# A nanobody against a non-heme iron oxygenase ferredoxin

The target is the ferredoxin subunit of a non-heme iron oxygenase from Alphaproteobacteria.

Target sequence: MPWIKTIPTSELGEEGLASAQAGNVWVALYRVDEEYYATSVVCTHGQASLADGYLEGHNIECPLHQGTFDVRTGKPTGAPCTVPVRTFRVRVEDDVILVEVGQGEV

Starting nanobody (VHH): QVQLQESGGGLVQPGGSLRLSCAASGSTISTHAMGWYRQAPGKQREPVAISFSDGSANYAEPVKGRFTISRDNAQNKVYLQMNSLKPEDTAVYYCWLLRDESGGLSWGQGTQVTVSS

The predicted pose of the binder on its target:
Amino acid sequence: MPWIKTIPTSELGEEGLASAQAGNVWVALYRVDEEYYATSVVCTHGQASLADGYLEGHNIECPLHQGTFDVRTGKPTGAPCTVPVRTFRVRVEDDVILVEVGQGEV
Amino acid sequence: QVQLQESGGGLVQPGGSLRLSCAASGSTISTHAMGWYRQAPGKQREPVAISFSDGSANYAEPVKGRFTISRDNAQNKVYLQMNSLKPEDTAVYYCWLLRDESGGLSWGQGTQVTVSS
């Protein structure tokens, strides 16, 4: 699958959190301890943006109902979330975050 | 079953504006992410905008600053305001709704937007 350029690492800001488009997929990007992760941007419980949430350690809290997921695995870590969120492989080249996504993937 | 009907497409000159509308039935939109994709002739379908259930939005880079997605939960509609239109915005525009967390997308039939002198 191709590696798609998204945004510079600086755009995650001090919070280490931003949304981006990786080809046809809307993703949330996370920085934790100088490592980078990606999930689908849409929370599986209430379909709010995870990029508008709160990142604490490796847990992303959805802004709507405060359910949480582990950004490394997409697994829910706190109620009311029970359905995993999709994750994507990430790498950084020249301070730009790349996400591995299939062409036409949504 | 969710059904989506787009409207508001048409022919417009470069620099003009259009407002697309998407009426949903079979589901309330208030708890769902919705958005717009477009497909130009000979090209793959590409994302345009997403409206999240909390009212926030995100946009594809080519349309940032020119397009605004909004929703009216009371009317069960999503809109796409398209300003400063360019010939490269010519496409069929599709509304979509993300079904529950494990479901796929429900799609409308599309509305044609043509930007031409």

The site consists mostly of loops. It includes the target's stretch from V41 to S49, its helical D52, and a patch formed by its S19, Q21, N24 and W26. Numbering runs sequentially along each chain and follows no antibody scheme. All structures and effects on binding described here are computed, and none is measured. Each variant is built on and compared with the working design, the best one so far.

## CDR2 and the end of CDR3

The first change is F52D in the binder's CDR2, where the phenylalanine rests against target V41, V42, A48 and S49. As a result, much of the predicted affinity is lost, and the starting design stays. The variant has no reliable placement on the target. Probably a short, charged side chain cannot cover this largely nonpolar surface and is costly to pull out of water.

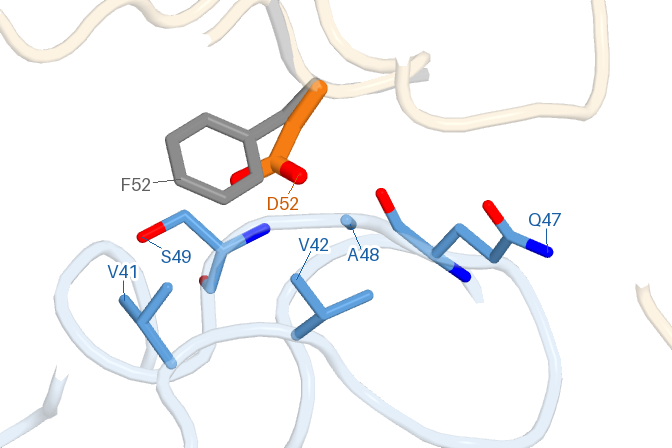
F52D is overlaid on the earlier pose beside target V41, V42 and Q47 to S49, with the old side chain gray, the new one orange and target residues blue. Dashes in these pictures mark polar contacts in a single prediction; the text counts only contacts that most of the models share.

L105K replaces a CDR3 leucine that only grazes target V106. The variant brings no real gain or loss in predicted binding and is not adopted. The lysine finds no lasting partner, which suggests that this position is exposed enough to tolerate a charge. Binder E101 also loses its contact with target T44, at no evident cost.

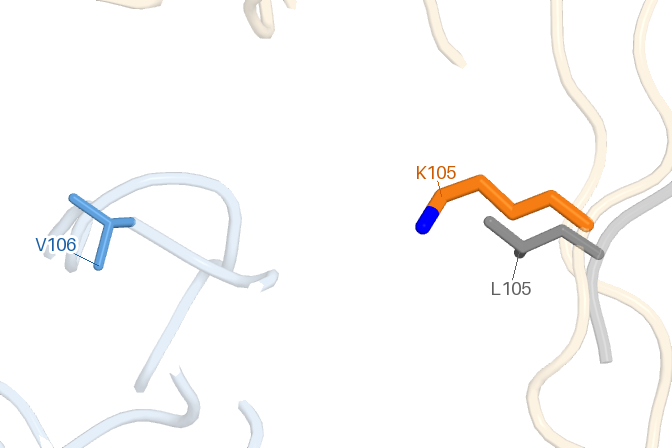
L105K is shown with target V106.

S53L alters a CDR2 serine that lies against target Q47 and hydrogen bonds to the backbone of target G46, Q47 and A48. The change leaves the modelled hold looser than the working design's. Leucine keeps a main-chain bond to target Q47 and touches both that residue and target L64, but the side-chain hydrogen bonds disappear. Extra nonpolar contact apparently does not repay the loss of the hydroxyl.

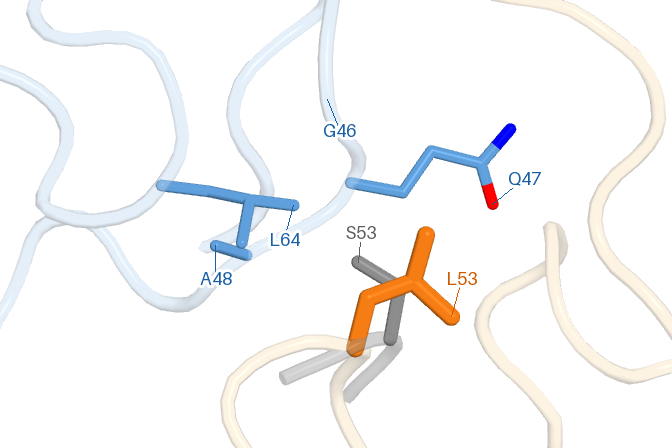
S53L appears beside target G46, Q47, A48 and L64.

## Around target W26 and T44

I50W and E101N come together. In CDR2, I50 leans on target W26, while in CDR3, E101 meets target T44 and V83. With these changes, computed affinity falls sharply, and no dependable complex emerges. A tryptophan may be too bulky for the space beside the target's own, although the two changes cannot be judged separately.

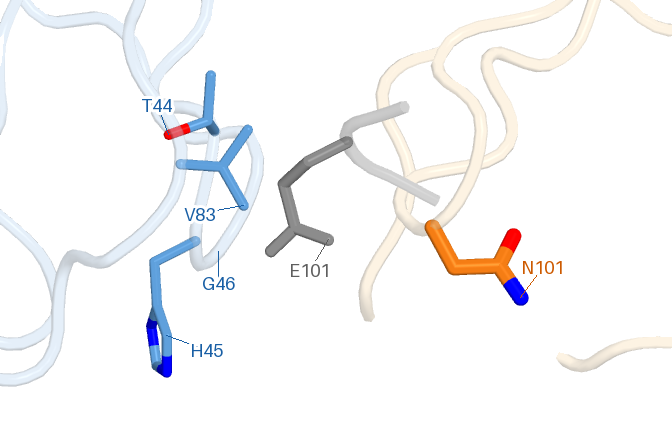
E101N is overlaid on the earlier pose near target T44, H45, G46 and V83.

Y59W enlarges a CDR2 tyrosine that has only glancing contact with target Q21 and W26. This variant is dropped, as it is predicted to bind worse. Its position on the target is uncertain, and the tyrosine's marginal contacts do not explain the loss.

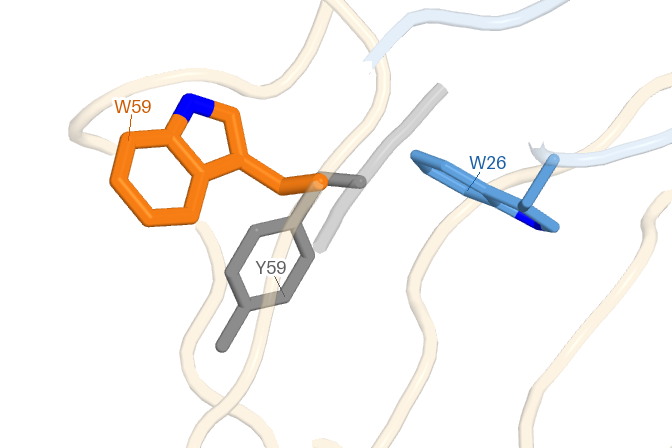
Y59W is shown with target W26.

## The target's Q47 loop and its flanks

A33Q lengthens a CDR1 alanine whose backbone hydrogen bonds to target Q47. It leaves the predicted hold far looser, with no well-defined binding arrangement. Glutamine has the same backbone groups as alanine, so the likely difficulty is finding room for its side chain so close to the target loop.

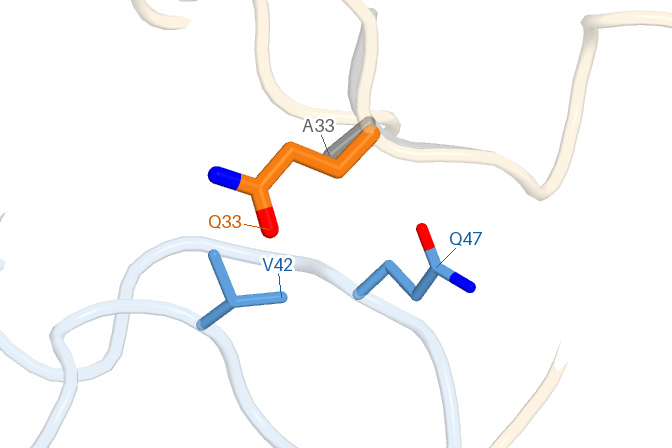
A33Q is overlaid on the earlier pose beside target V42 and Q47.

A33F puts a ring at the same position next to target Q47. It is paired with N58Q in CDR2, where the asparagine hydrogen bonds to target S19 and lies against target W26. As a result of the pair, a great deal of expected affinity is lost. Neither new residue can be placed with confidence. Crowding at binder position 33 would again fit, but N58Q may contribute.

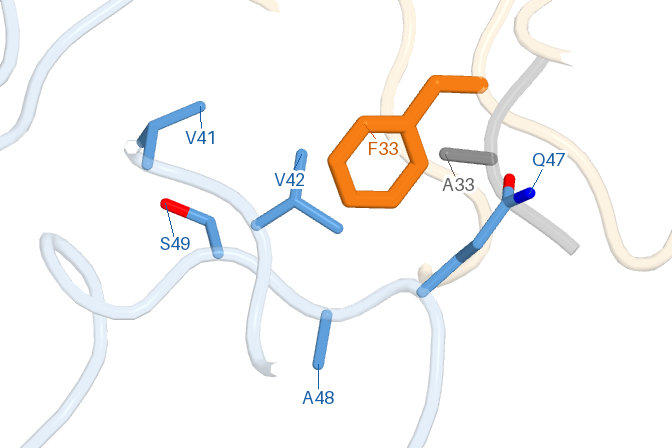
A33F appears among target V41, V42, Q47, A48 and S49.

I50N and D54K both fall in CDR2. The isoleucine contacts target W26, and the aspartate touches target A48 while sitting near the like charge of target D52. The variant is discarded, with far worse predicted binding and no trustworthy docking geometry. Lysine should relieve the charge repulsion, so any such benefit seems outweighed, whether by its own length or by a polar asparagine facing the target's tryptophan.

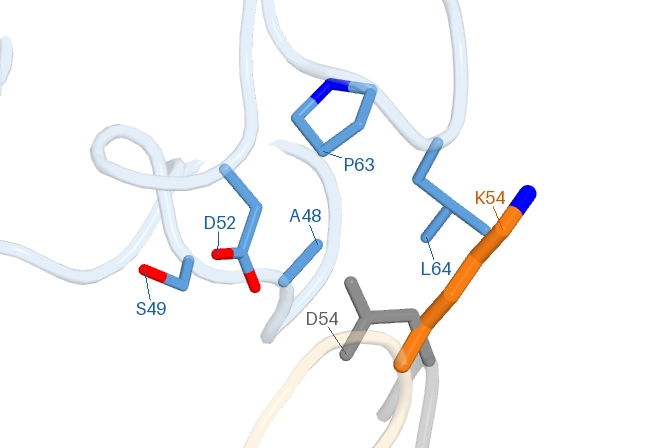
D54K is shown with target A48, S49, D52, P63 and L64.

S53W replaces the serine bonded to the target's G46 to A48 backbone. Alongside it, L98N replaces a CDR3 leucine that nestles against target V42 and Q47 and bonds to the latter through its main chain. Together they leave the computed hold much looser, and the complex is poorly defined. The pair removes both a hydroxyl and a nonpolar contact surface, and either loss could be responsible.

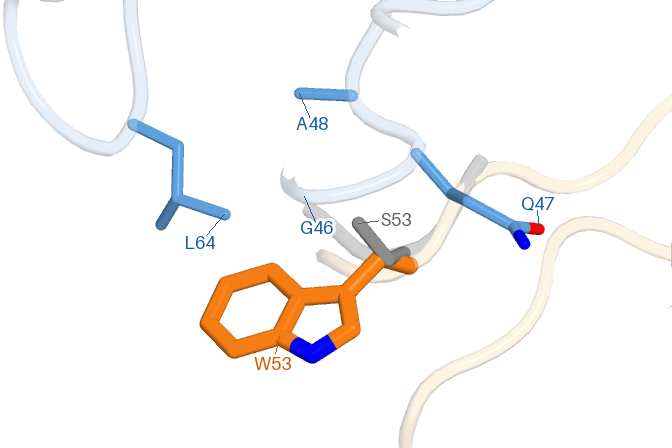
S53W appears beside target G46, Q47, A48 and L64.

A33D, made alone, puts an acid in place of the alanine whose backbone bonds to target Q47. Predicted affinity drops steeply, and the nanobody has no convincing placement. Burying a charge may add a penalty, but amide, aromatic and acidic replacements have all fared badly, so lack of space is the simplest shared explanation. The starting sequence is still the working design.

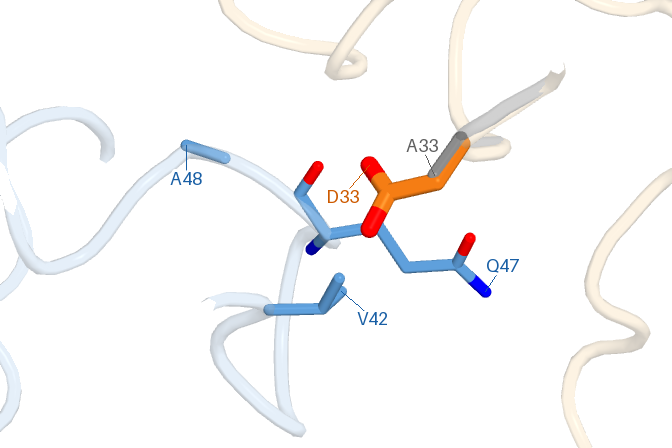
A33D is overlaid on the earlier pose near target V42, Q47 and A48.

T31F changes a CDR1 threonine that brushes target G46 and Q47, while S53T changes the serine bonded to that loop's backbone. This variant is a keeper, predicted to bind better, and both changes enter the working design. Binder T53 retains the serine's hydrogen bonds, and F31 only skims target Q47. Threonine's methyl group may steady the hydroxyl in a useful orientation, but these contacts do not reveal which change brings the gain.

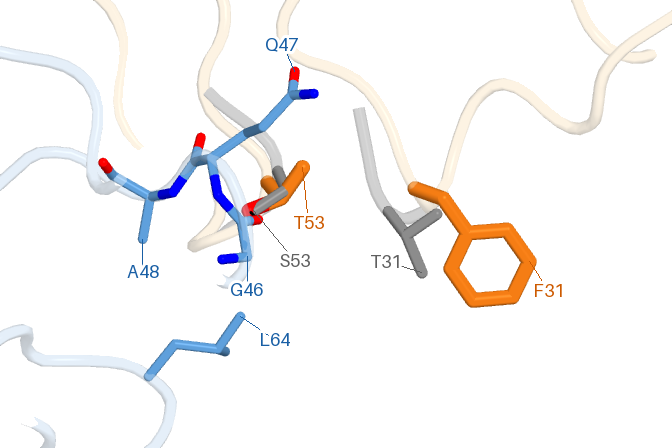
S53T and T31F are shown with target G46, Q47, A48 and L64.

## CDR2 and CDR3 on either side of the loop

D54G and E101M replace two of the binder's acids. In the working design, D54 touches target A48 and P63 close to the negative target D52, while E101 scarcely reaches target T44 and V83. The changes leave the modelled hold far tighter, and both are carried forward. Glycine makes no persistent contact, methionine settles against target V42 and T44, and binder W107 now meets target E105. Relief of charge repulsion and better nonpolar packing are both plausible causes, and no variant separates them.

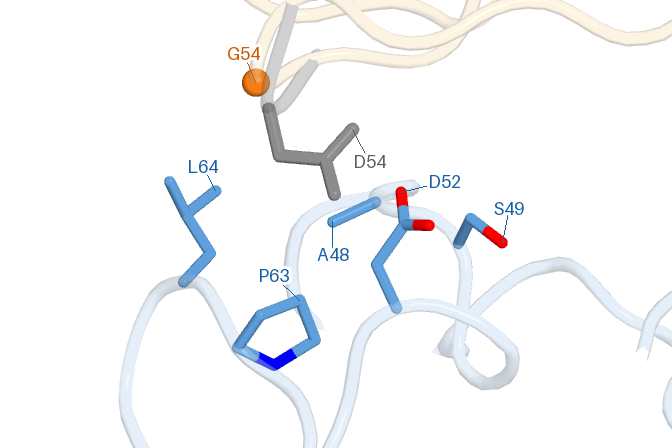
D54G appears with target A48, S49, D52, P63 and L64.

T53P and M101G act on the threonine bonded to the target's G46 to A48 backbone and the methionine lying on target V42 and T44. As a result, predicted affinity is greatly reduced, and no clear bound arrangement remains. Proline lacks both a hydroxyl and a backbone NH, and glycine has no side chain to pack, so each could plausibly do harm.

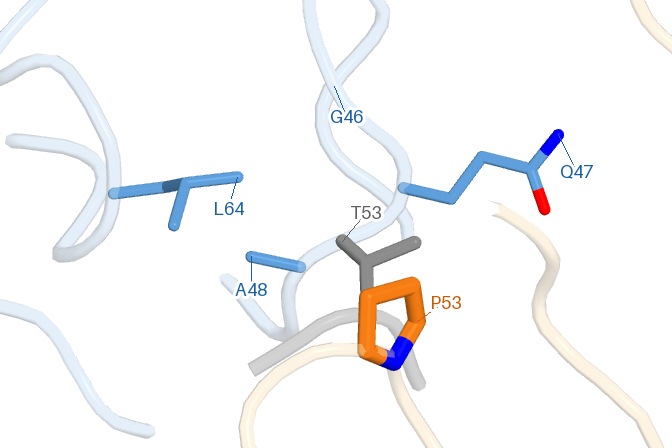
T53P is shown beside target G46, Q47, A48 and L64.

S56L replaces a CDR2 serine that hydrogen bonds to target D52, and L98P replaces the leucine that touches target Q47 and bonds to it by its backbone. The variant is dropped for far worse computed binding. Binder L56 meets the target aspartate without a hydrogen bond, and P98 hardly reaches the glutamine.

Other contacts shift too. Target V106 trades binder W96 for Y37 and W107, the last of which leaves target E105, and the backbone of binder R45 bonds to target N24. The lost hydrogen bonds probably matter more than these additions, though the blame cannot be divided between the changes.

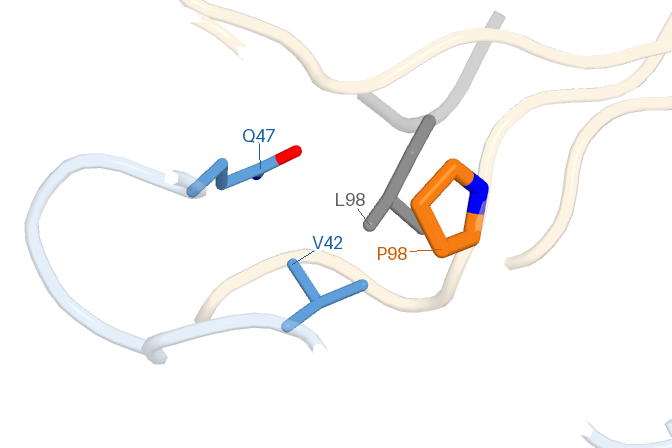
L98P appears with target V42 and Q47.

## The nonpolar face of CDR2

I50T and F52H alter the isoleucine on target W26 and the phenylalanine on target V41, V42, A48 and S49. They leave the expected hold far looser than the working design's, with no reliable fit to the target. Both new side chains are smaller and more polar, which likely suits these hydrophobic surfaces poorly.

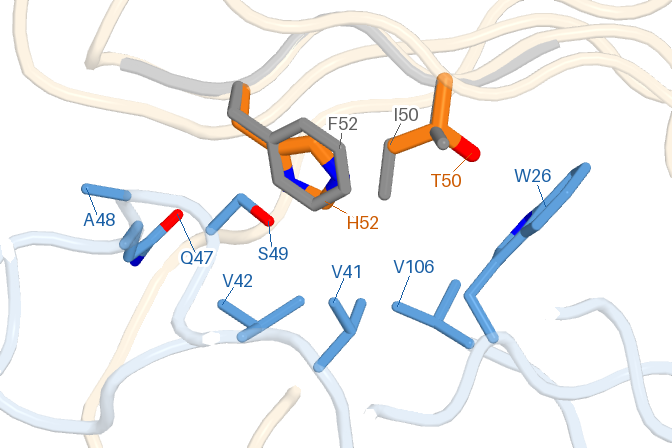
F52H and I50T are overlaid on the earlier pose among target W26, V41, V42, Q47 to S49 and V106.

F52H is next made alone, facing the same patch around target V41 and V42. Much of the predicted affinity is again lost, and the placement is again uncertain. This change is thus sufficient for a large loss, while the effect of I50T remains unknown. Taken with F52D, the result suggests that the patch needs nonpolar bulk, which a polar aromatic ring does not supply.

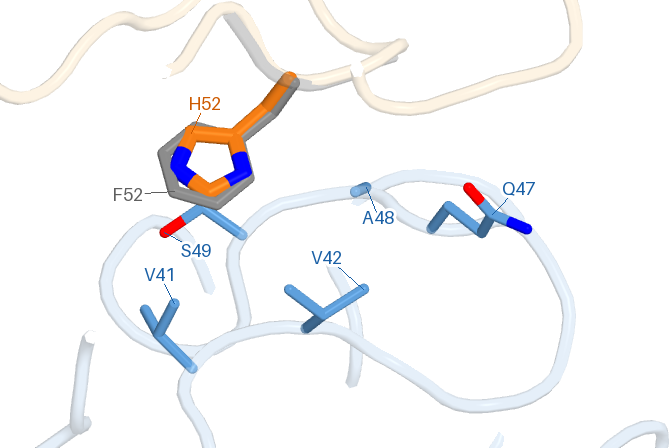
F52H is overlaid on the earlier pose beside target V41, V42 and Q47 to S49.

## CDR3, the loop and the target's tail

L98V and R99M change neighbors in CDR3. The leucine contacts target Q47 and bonds to it through the backbone, whereas the arginine now only grazes it. The variant is set aside, being predicted to bind far worse. Yet valine keeps both kinds of contact, and the backbone of M99 bonds to target Q47 as well. Binder W107 parts from target E105, but the contacts do not account for so large a decline.

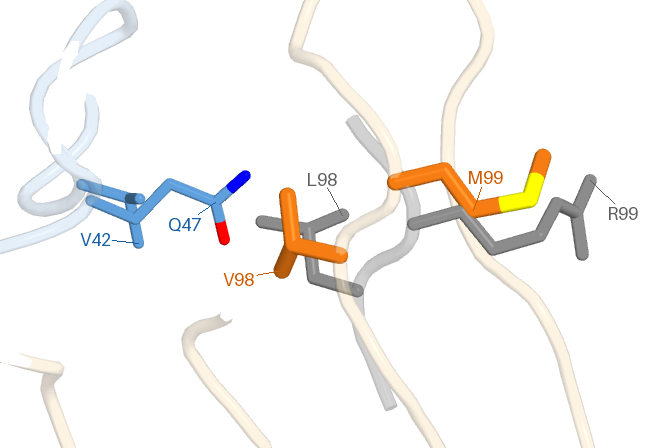
L98V and R99M are shown with target V42 and Q47.

W96Y exchanges a CDR3 tryptophan that rests on V106, the target's last residue. It leaves the predicted hold tighter and joins the working design. Tyrosine preserves that contact, and binder Y37 in the framework gains a hydrogen bond to the backbone of target E105. Meanwhile binder P47 loses touch with target Q21, and binder W107 with target E105. The smaller ring may let the target's tail settle closer to the framework.

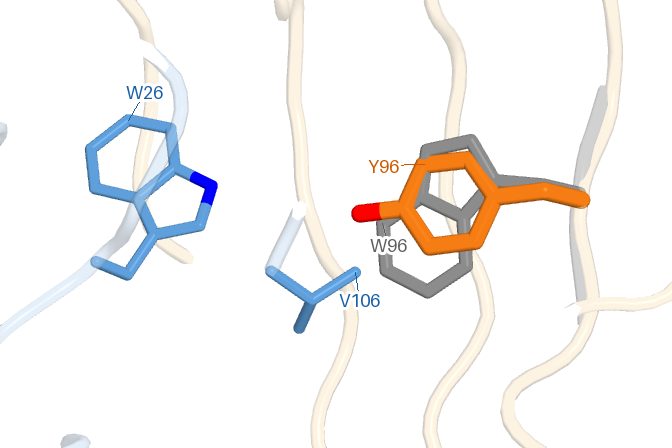
W96Y appears with target W26 and V106.

## The interface as a whole

The best design overall carries T31F, S53T, D54G, W96Y and E101M. It is predicted to bind far better than the starting nanobody, and its interface is modelled with confidence.

Final sequence: QVQLQESGGGLVQPGGSLRLSCAASGSTISFHAMGWYRQAPGKQREPVAISFTGGSANYAEPVKGRFTISRDNAQNKVYLQMNSLKPEDTAVYYCYLLRDMSGGLSWGQGTQVTVSS

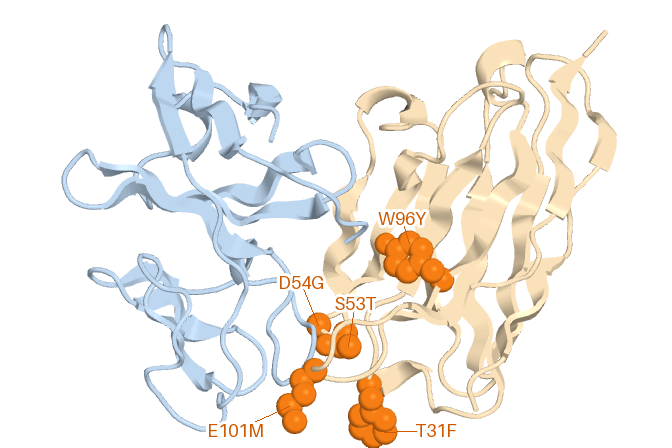
The final complex shows the target in pale blue and the binder in pale orange, with side chains that differ from the start as orange spheres.

The predictions favor a binder that surrounds the target's Q47 loop with hydrogen bonds. That calls for a small hydroxyl-bearing residue at binder position 53, with alanine at 33 and leucine at 98 offering their backbones to target Q47. Beside this polar center, they favor phenylalanine at 52 over target V41 and V42, and tyrosine over tryptophan at 96, against target V106.

Other preferences rest on paired changes and are less certain. They include isoleucine at 50 against target W26, serine at 56 bonded to target D52, and glycine and methionine in place of the acids at 54 and 101, with the methionine finally resting on target V83. In the final model, binder Y37, P47 and N58 also cover the target's N24 and W26 patch, and binder L105 lies on the target's tail.

The predictions argue against anything larger than alanine at binder position 33, polar replacements at 52, loss of the hydroxyl at 53, and tryptophan at 59. They also suggest avoiding proline wherever the binder's backbone hydrogen bonds to the target.